Target, a DUF4476 domain-containing protein from Rotaria: MNSMAFDSLVDSVNETGFSNDRVDIIKTTISAAGIVSPSQVAQLLDLIQFSDGKLEVAKWAFDYIHYYDRALYPSVVGKALPFSDAKAELNEHIRRY

Starting antibody Fv: VH: QVQLLESGGKLVKPGGSLRLSCAASGFTFSKSRMIWIRQAPGKGLEWISYISGDGSYIIYADSLMGRFTISRDNAKNSLYLQMNSLRTEDTAVYYCARLSPIKIGGRWYGEVLVHWGQGTLVTVSS VL: DIVMTQSPLSLPVTPGEPASISCRSSQSLRGSYGNSYLEWYLQKPGQSPQLLIYLASNRFSGVPDRFSGSGSGTDFTLKISRVEAEDAGVYYCMQNMQDTFTFGGGTKVEIK

The two are predicted to dock like this:
């Protein structure tokens, strides 16, 4: 997404208390923007406190990654996931594409 | 006013089962991540299990070896702990606790354990 | 798992004197927000634990200003500038960074 829209999303997330509400705002905004980069997803995951929310966004956002950037997703976004089983679940999700 | 009230603690024989309840009020229960924590007599605090607001994500402390099950009923504002294959070392006061978001200078930072119940005593003895 | 180590285990204190409690984690508690996910609790005799400090250094609402938290990363300190009789109890540090909630072993503060 463009940098202005991304900065506005980050501001909205920082104004939101519950981790699950942060997940909802991120998913809604990515869907409305229609595109997001792997680097932007990794930054958004850092604003989510719990691994279930991080993984949910990581799996959700893959549909909105430009085709040419998808090869970078496991390395860029996977580093923002705290546990090896969460990384494995993300990689399995990606493999189905 | 946030309230958490544990119940169901009693004397149980080793190998037995027991279900603890935590009644919640004064907050949106379905949005809150919940935790069970225990304290053996004269010992420190030990977390047991954590459950997400909708119940879809659950983590247990490794030391429990699959003997305990956390659950919630958001329609009844209730959190549960099912304990099976009880051992004498499971003797403890069991607390439920709520993770709540904290605001600093107009910004939200994270969820921390603000609200604790009074605890319920489980005694496992022959 | 993150291991939390507290010292001392027991801390007898004369009323009006300062107290200092140390907590060390086996790995950095520094999160994506730049804060350290370290909390301090006091459990008074016969009571449930109560939150004193969150995010390493922030006093929870209603906590007297004689309590202060400091540190970041792996090394943290709780200080009481002048201990009062009501401060007696067991102090716990806790991490809540990795979907687990590991407590330190506790420090018993006793009023001499």
């Amino acid at each position: 997404m463009n940098s202005m829209a991304f900065d506005s999303l980050v501001d909205s997330v920082n104004e939101t208390g519950f981790s699950n509400d942060r997940v909802d705002i991120i998913k809604t905004t990515i869907s409305a923007a229609g595109i997001v980069s792997p680097s932007q997803v990794a930054q958004l995951l850092d604003l989510i406190q719990f691994s279930d929310g991080k993984l949910e966004v990581a799996k959700w956002a893959f549909d909105y990654i430009h085709y040419y950037d998808r090869a970078l997703y496991p390395s860029v976004v996977g580093k923002a996931l705290p546990f090896s089983d969460a990384k494995a679940e993300l990689n399995e999700h990606i493999r189905r594409y | 006013q946030v309230q958490l009230l544990e119940s169901g603690g009693k004397l149980v024989k080793p190998g037995g089962s027991l279900r603890l309840s935590c009644a919640a009020s004064g907050f949106t229960f379905s949005k809150s991540r919940m935790i069970w924590i225990r304290q053996a007599p004269g010992k420190g605090l030990e977390w047991i299990s954590y459950i997400s607001g909708d119940g879809s994500y659950i983590i247990y402390a490794d030391s429990l070896m699959g003997r305990f099950t956390i659950s919630r009923d958001n329609a009844k504002n209730s959190l549960y702990l099912q304990m099976n294959s009880l051992r004498t070392e499971d003797t403890a006061v069991y607390y439920c606790a709520r993770l709540s978001p904290i605001k600093i200078g107009g910004r939200w930072y994270g969820e921390v354990l603000v609200h604790w119940g009074q605890g319920t005593l489980v005694t496992v003895s022959s | 798992d993150i291991v939390m180590t507290q010292s001392p285990l027991s801390l007898p204190v004369t009323p009006g004197e300062p107290a200092s409690i140390s907590c060390r984690s086996s790995q950095s508690l520094r999160g994506s927000y730049g804060n350290s996910y370290l909390e301090w609790y006091l459990q008074k005799p016969g009571q449930s634990p109560q939150l004193l400090i969150y995010l390493a250094s922030n006093r929870f609402s209603g906590v007297p200003d004689r309590f202060s938290g400091s540190g970041s990363g792996t090394d943290f300190t709780l200080k009481i500038s002048r201990v009062e009789a009501e401060d007696a109890g067991v102090y716990y540090c806790m991490q809540n960074m990795q979907d687990t909630f590991t407590f330190g072993g506790g420090t018993k503060v006793e009023i001499k």

The site spanned two largely helical stretches, Asn14 to Arg22 and Asp46 to Asp52, with Phe18 and Phe50 in loops and Phe83 alongside. Heavy and light chain residues are marked H: and L:, and unprefixed residues are the target's. Numbering is sequential along each chain. Nothing was made or assayed; all structures and binding effects are predictions. Each candidate was built on and compared with the reference, the best design so far.

The first candidate was H:W108I/L:N96S. H:Trp108 had lain across Glu15, Thr16 and Gly17, with hydrogen bonds to Asn14, Glu15 and Arg22, while L:Asn96 grazed Gln49. According to the model, the pair likely diminished binding. H:Ile108 touched only Asn14 and L:Ser96 made no stable contact, although H:Arg107 gained a salt bridge to Asp11. Isoleucine probably could not cover this stretch as the broad indole had.

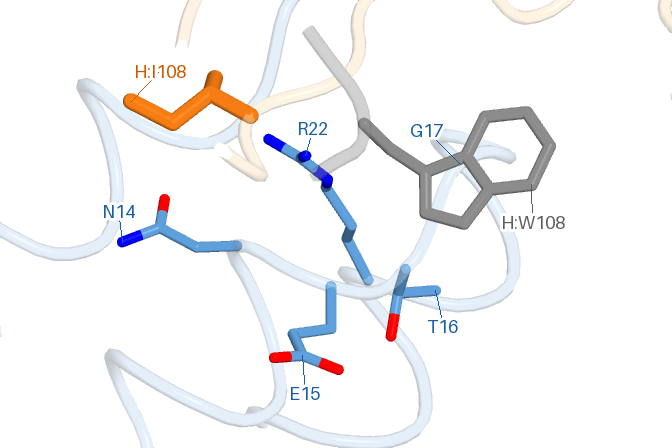
H:W108I near Asn14 to Gly17 and Arg22, with the old side chain gray, the new one orange and target residues blue. Dashes in these pictures mark polar contacts in a single prediction; a bond that most other predictions lack is treated as absent in the text.

H:R33N/H:Y50F/H:Y57H/L:Y33N came next. H:Arg33 had hydrogen-bonded to Asn20, packed on Phe50 and formed a salt bridge with Asp52; the tyrosines had rested on Phe50, Asp52 and Leu47, respectively. With these mutations, predicted binding was much looser. No reliable pose emerged. Asparagine lacks arginine's reach and charge, a plausible but unisolated cause.

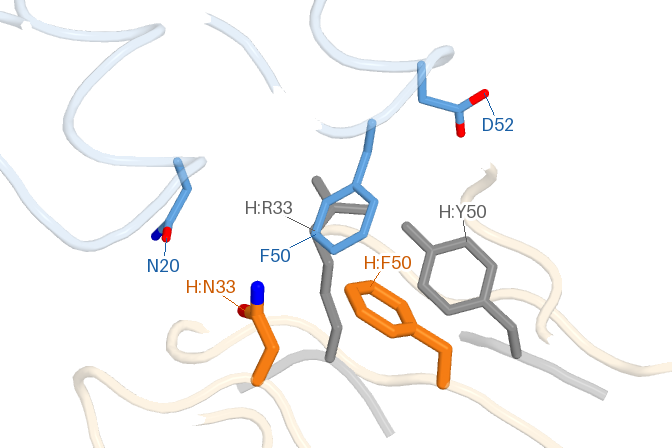
H:R33N/H:Y50F near Asn20, Phe50 and Asp52.

H:R33Y/H:W108L replaced both the arginine at Asp52 and the tryptophan over Glu15 to Gly17. The modelled hold on the target was far looser. The antibody could not be placed with confidence, perhaps because tyrosine offered no charge and leucine less surface.

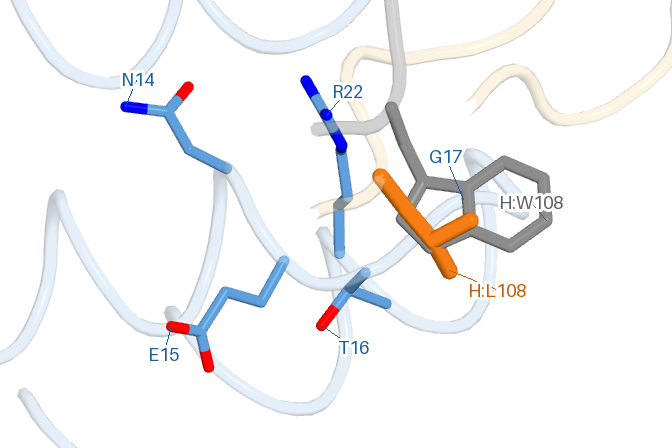
H:W108L near Asn14 to Gly17 and Arg22.

In H:Y57K/L:M97S, the original tyrosine had packed on Asp52 and the methionine had brushed Gln49. The model indicated that these mutations likely weakened binding. H:Lys57 lay against Asp52 without forming a salt bridge, and L:Ser97 had no lasting contact. L:Tyr37 reached Gln49, but L:Ser32 lost Asp46 and L:Asp99 lost Phe83. A nearby positive charge apparently did not make up for the lost packing.

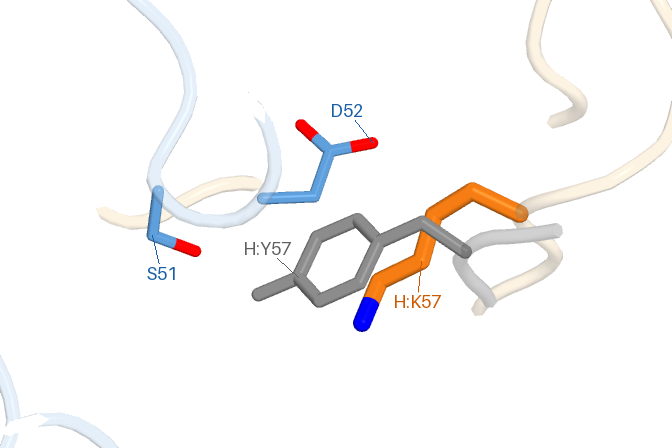
H:Y57K near Ser51 and Asp52.

H:S52K/H:R98Y/H:P101W/L:Y37T altered a proline that packed on Gly17 and Phe18. H:Ser52 and H:Arg98 had only skimmed Asp52 and Phe18, respectively, and L:Tyr37 had no steady contact. Looser binding was predicted for this set. The pose was uncertain, though replacing a compact, rigid proline with tryptophan may have disturbed CDR-H3.

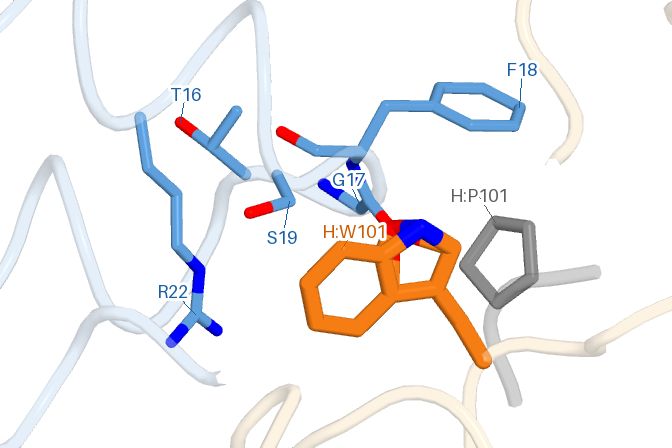
H:P101W near Thr16 to Ser19 and Arg22.

H:R33Y/H:R98K/H:P101I/L:S32T changed the arginine at Asp52, both CDR-H3 residues just tested beside Phe18, and a serine packed against Asp46. The computed effect was a far weaker hold. No dependable pose was found; loss of the salt bridge or the proline could each have contributed.

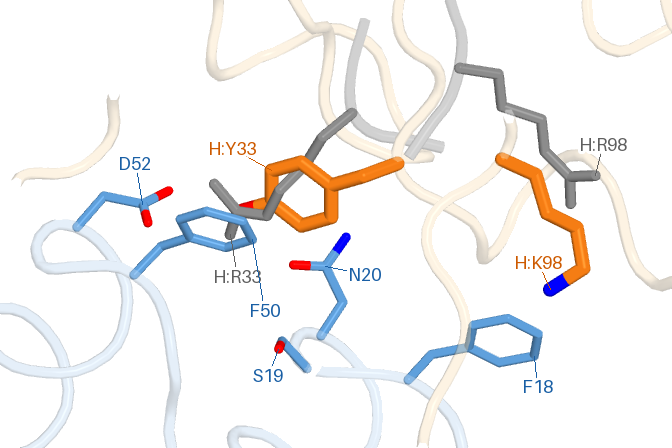
H:R33Y/H:R98K near Phe18, Asn20, Phe50 and Asp52.

H:Y109A/L:M97R involved a tyrosine with no stable target contact and the methionine at the edge of Gln49. By the model's account, the pair likely enhanced binding, and it became the reference. H:Ala109 made no steady contact, and L:Arg97 only grazed Gln49. L:Tyr37 gained packing on Gln49, while H:Trp108 lost its backbone bond to Asn14 and L:Asp99 lost Phe83. These contacts did not explain the gain.

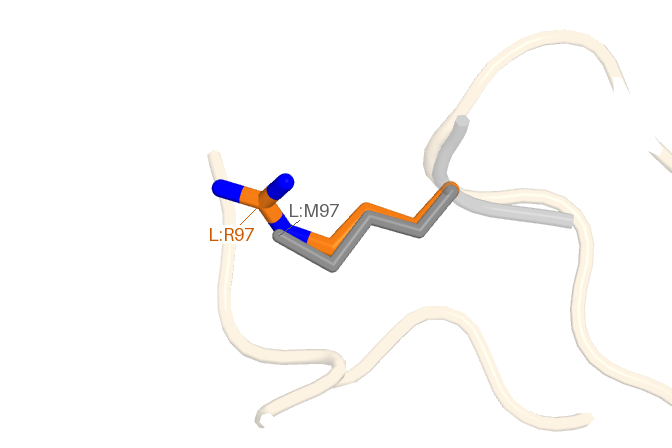
L:M97R, with no target residue close enough to be drawn.

H:R33W/H:P101W/H:R107G/H:W108N replaced the arginine at Asp52, the proline at Phe18, an arginine now barely reaching Asn14, and the tryptophan on Glu15 to Gly17. Introducing them gave much looser predicted binding. The model settled on no pose, probably because several central contacts were disrupted together.

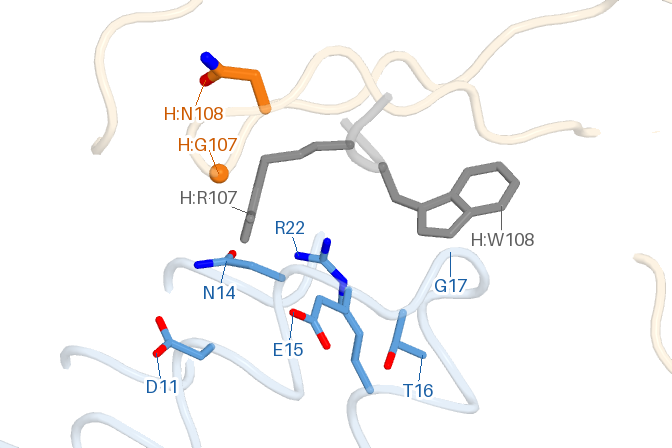
H:R107G/H:W108N laid onto the reference pose, near Asp11, Asn14 to Gly17 and Arg22.

H:R33M/H:P101K/H:G110A/L:Y33I again changed the residues at Asp52 and Phe18, along with a glycine bordering Gln49 and a tyrosine now hydrogen-bonded to Asn14. The modelled grip was far looser. No trustworthy pose resulted. Methionine is long but uncharged, and every H:Arg33 replacement had now fared very poorly, though always alongside other mutations.

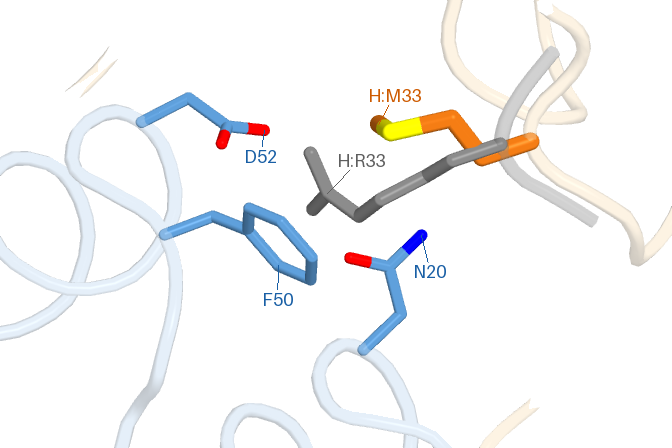
H:R33M laid onto the reference pose, near Asn20, Phe50 and Asp52.

H:R107G/L:Y33Q tested two neighbours of Asn14: the arginine had scarcely touched it, whereas the tyrosine had packed and hydrogen-bonded there. The model suggested that binding was likely unaffected, and the reference stayed. H:Gly107 still grazed Asn14, L:Gln33 lightly touched Asp46 and Leu47, and L:Ser32 gained a hydrogen bond to Asp46. Neither original side chain appeared essential, although the new bond may have offset a loss.

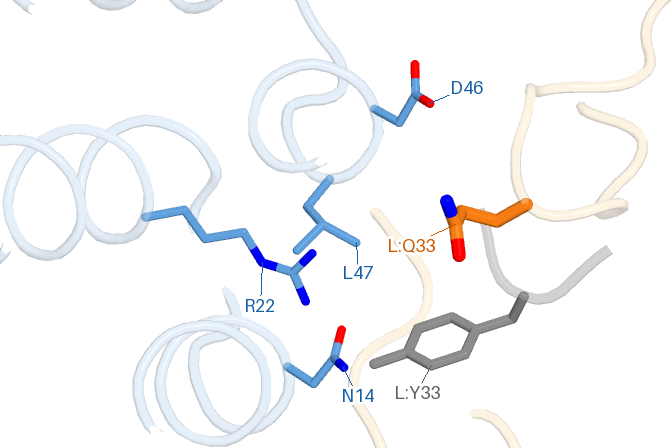
L:Y33Q near Asn14, Arg22, Asp46 and Leu47.

H:R107E/H:E111D paired that peripheral arginine with a glutamate that packed on Phe18 and Phe50, hydrogen-bonded to the Ser19 backbone and bound Gln49 through its own backbone. Predicted binding loosened sharply. The pose was unresolved. Aspartate may have been too short to reach Ser19, and H:Glu107 may have been repelled by Asp11 and Glu15.

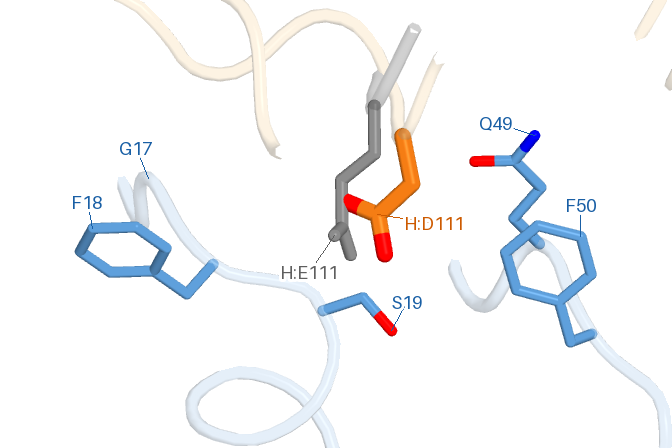
H:E111D near Phe18, Ser19, Gln49 and Phe50.

In H:L99E/L:Y33A/L:Q98K/L:D99F, the original residues had contacted Phe50, Asn14, Phe83 and the Phe50–Ser51 pair, respectively, with L:Asp99 hydrogen-bonding to Ser51. The computed hold was much weaker. No convincing pose was obtained. Placing charges against phenylalanines and removing the bonds to Ser51 were both plausible causes.

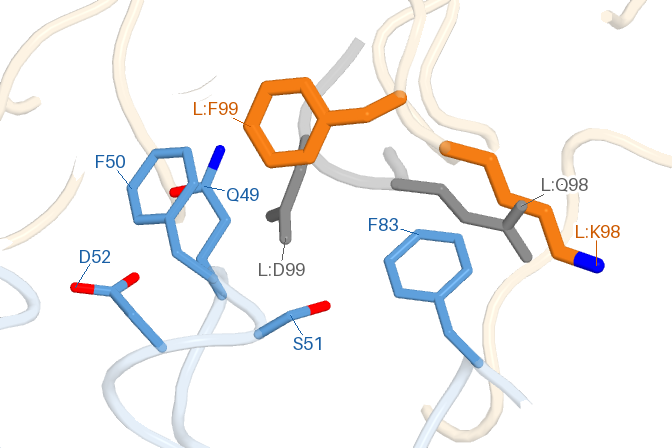
L:Q98K/L:D99F laid onto the reference pose, near Phe50, Ser51, Asp52 and Phe83.

In H:S32Y/H:Y57F/H:L99F/H:R107G, the serine had grazed Phe18, the tyrosine had packed on Asp52, the leucine had packed on Phe50, and the arginine had brushed Asn14. According to the model, this set likely strengthened binding, and it became the reference. H:Tyr32 now packed on Phe18, while the other positions kept their partners. H:Trp108 regained its backbone bond to Asn14, and L:Ser32 and L:Asn96 gained hydrogen bonds to Asp46 and Gln49, respectively, although L:Tyr37 left Gln49. Added aromatic surface against both phenylalanines probably helped, but no mutation was isolated.

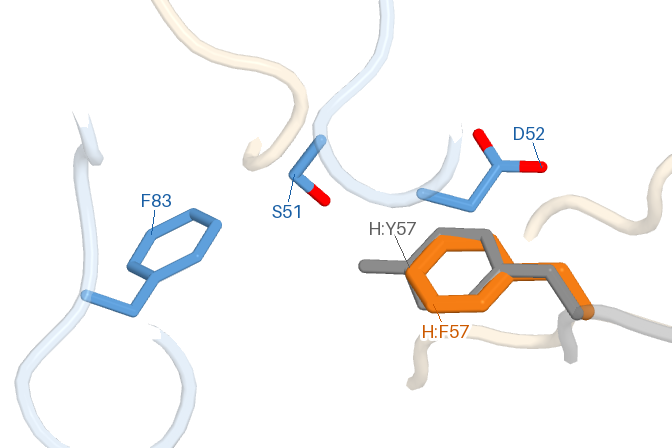
H:Y57F near Ser51, Asp52 and Phe83.

H:S52K/L:Q98I changed the serine just within reach of Asp52 and a glutamine now resting on Pro82. With these mutations, predicted binding was tighter, and both were carried forward. H:Lys52 formed a salt bridge with Asp52, and L:Ile98 packed on Pro82 and Phe83. Each plausibly suited its partner, one by charge and the other by hydrophobicity. The earlier setback involving H:S52K may therefore have arisen from the accompanying mutations.

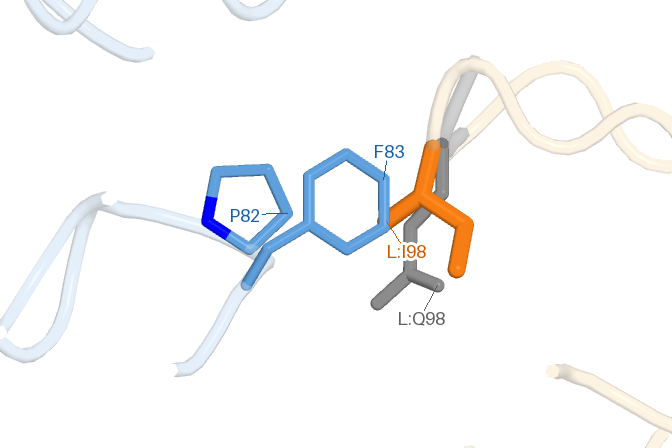
L:Q98I near Pro82 and Phe83.

H:Y32S/H:K52S/H:F57Y/L:R97M restored starting residues. H:Tyr32 had packed on Phe18, and H:Lys52 and H:Phe57 had engaged Asp52. L:Arg97 had by now formed a salt bridge with Asp46, despite the like charge of nearby Lys54. The modelled hold became far looser. The serines barely reached their partners and L:Met97 had no stable contact, while H:Tyr57 still packed on Asp52. L:Asp99 regained Phe83 but lay close to the similarly charged Asp52. Lost salt bridges and aromatic packing probably accounted for the decline.

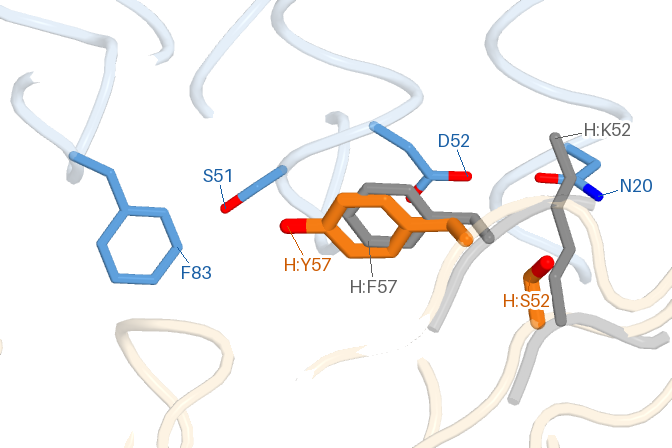
H:K52S/H:F57Y near Asn20, Ser51, Asp52 and Phe83.

The best design overall was thus the H:S52K/L:Q98I candidate, which also carried H:S32Y/H:Y57F/H:L99F/H:R107G/H:Y109A/L:M97R. Its interface was confidently modelled, and its predicted binding far exceeded that of the starting antibody.

Final sequence: VH: QVQLLESGGKLVKPGGSLRLSCAASGFTFSKYRMIWIRQAPGKGLEWISYIKGDGSFIIYADSLMGRFTISRDNAKNSLYLQMNSLRTEDTAVYYCARFSPIKIGGGWAGEVLVHWGQGTLVTVSS VL: DIVMTQSPLSLPVTPGEPASISCRSSQSLRGSYGNSYLEWYLQKPGQSPQLLIYLASNRFSGVPDRFSGSGSGTDFTLKISRVEAEDAGVYYCMQNRIDTFTFGGGTKVEIK

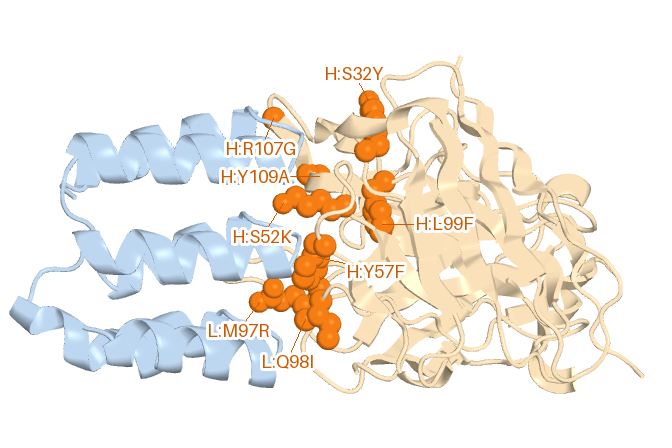
The final complex, with the target pale blue, the binder pale orange and side chains differing from the start as orange spheres.

Taken together, the predictions favored aromatic packing on Phe18 and Phe50 (H:Tyr32, H:Tyr50, H:Phe99), positive partners for Asp52 (H:Arg33, H:Lys52) and Asp46 (L:Arg97), and a hydrophobic side chain against Pro82 and Phe83 (L:Ile98). They also favored keeping compact H:Pro101 by Gly17 and Phe18, broad H:Trp108 over Glu15 to Gly17, and the hydrogen bonds from H:Glu111 to Ser19 and L:Asp99 to Ser51. H:107 and H:109 tolerated small residues. Although mutations were only tested in groups, the predictions argued against neutralizing H:Arg33, replacing H:Pro101, shrinking H:Trp108 or H:Glu111, and introducing charges at H:99 or L:98 beside the target's phenylalanines.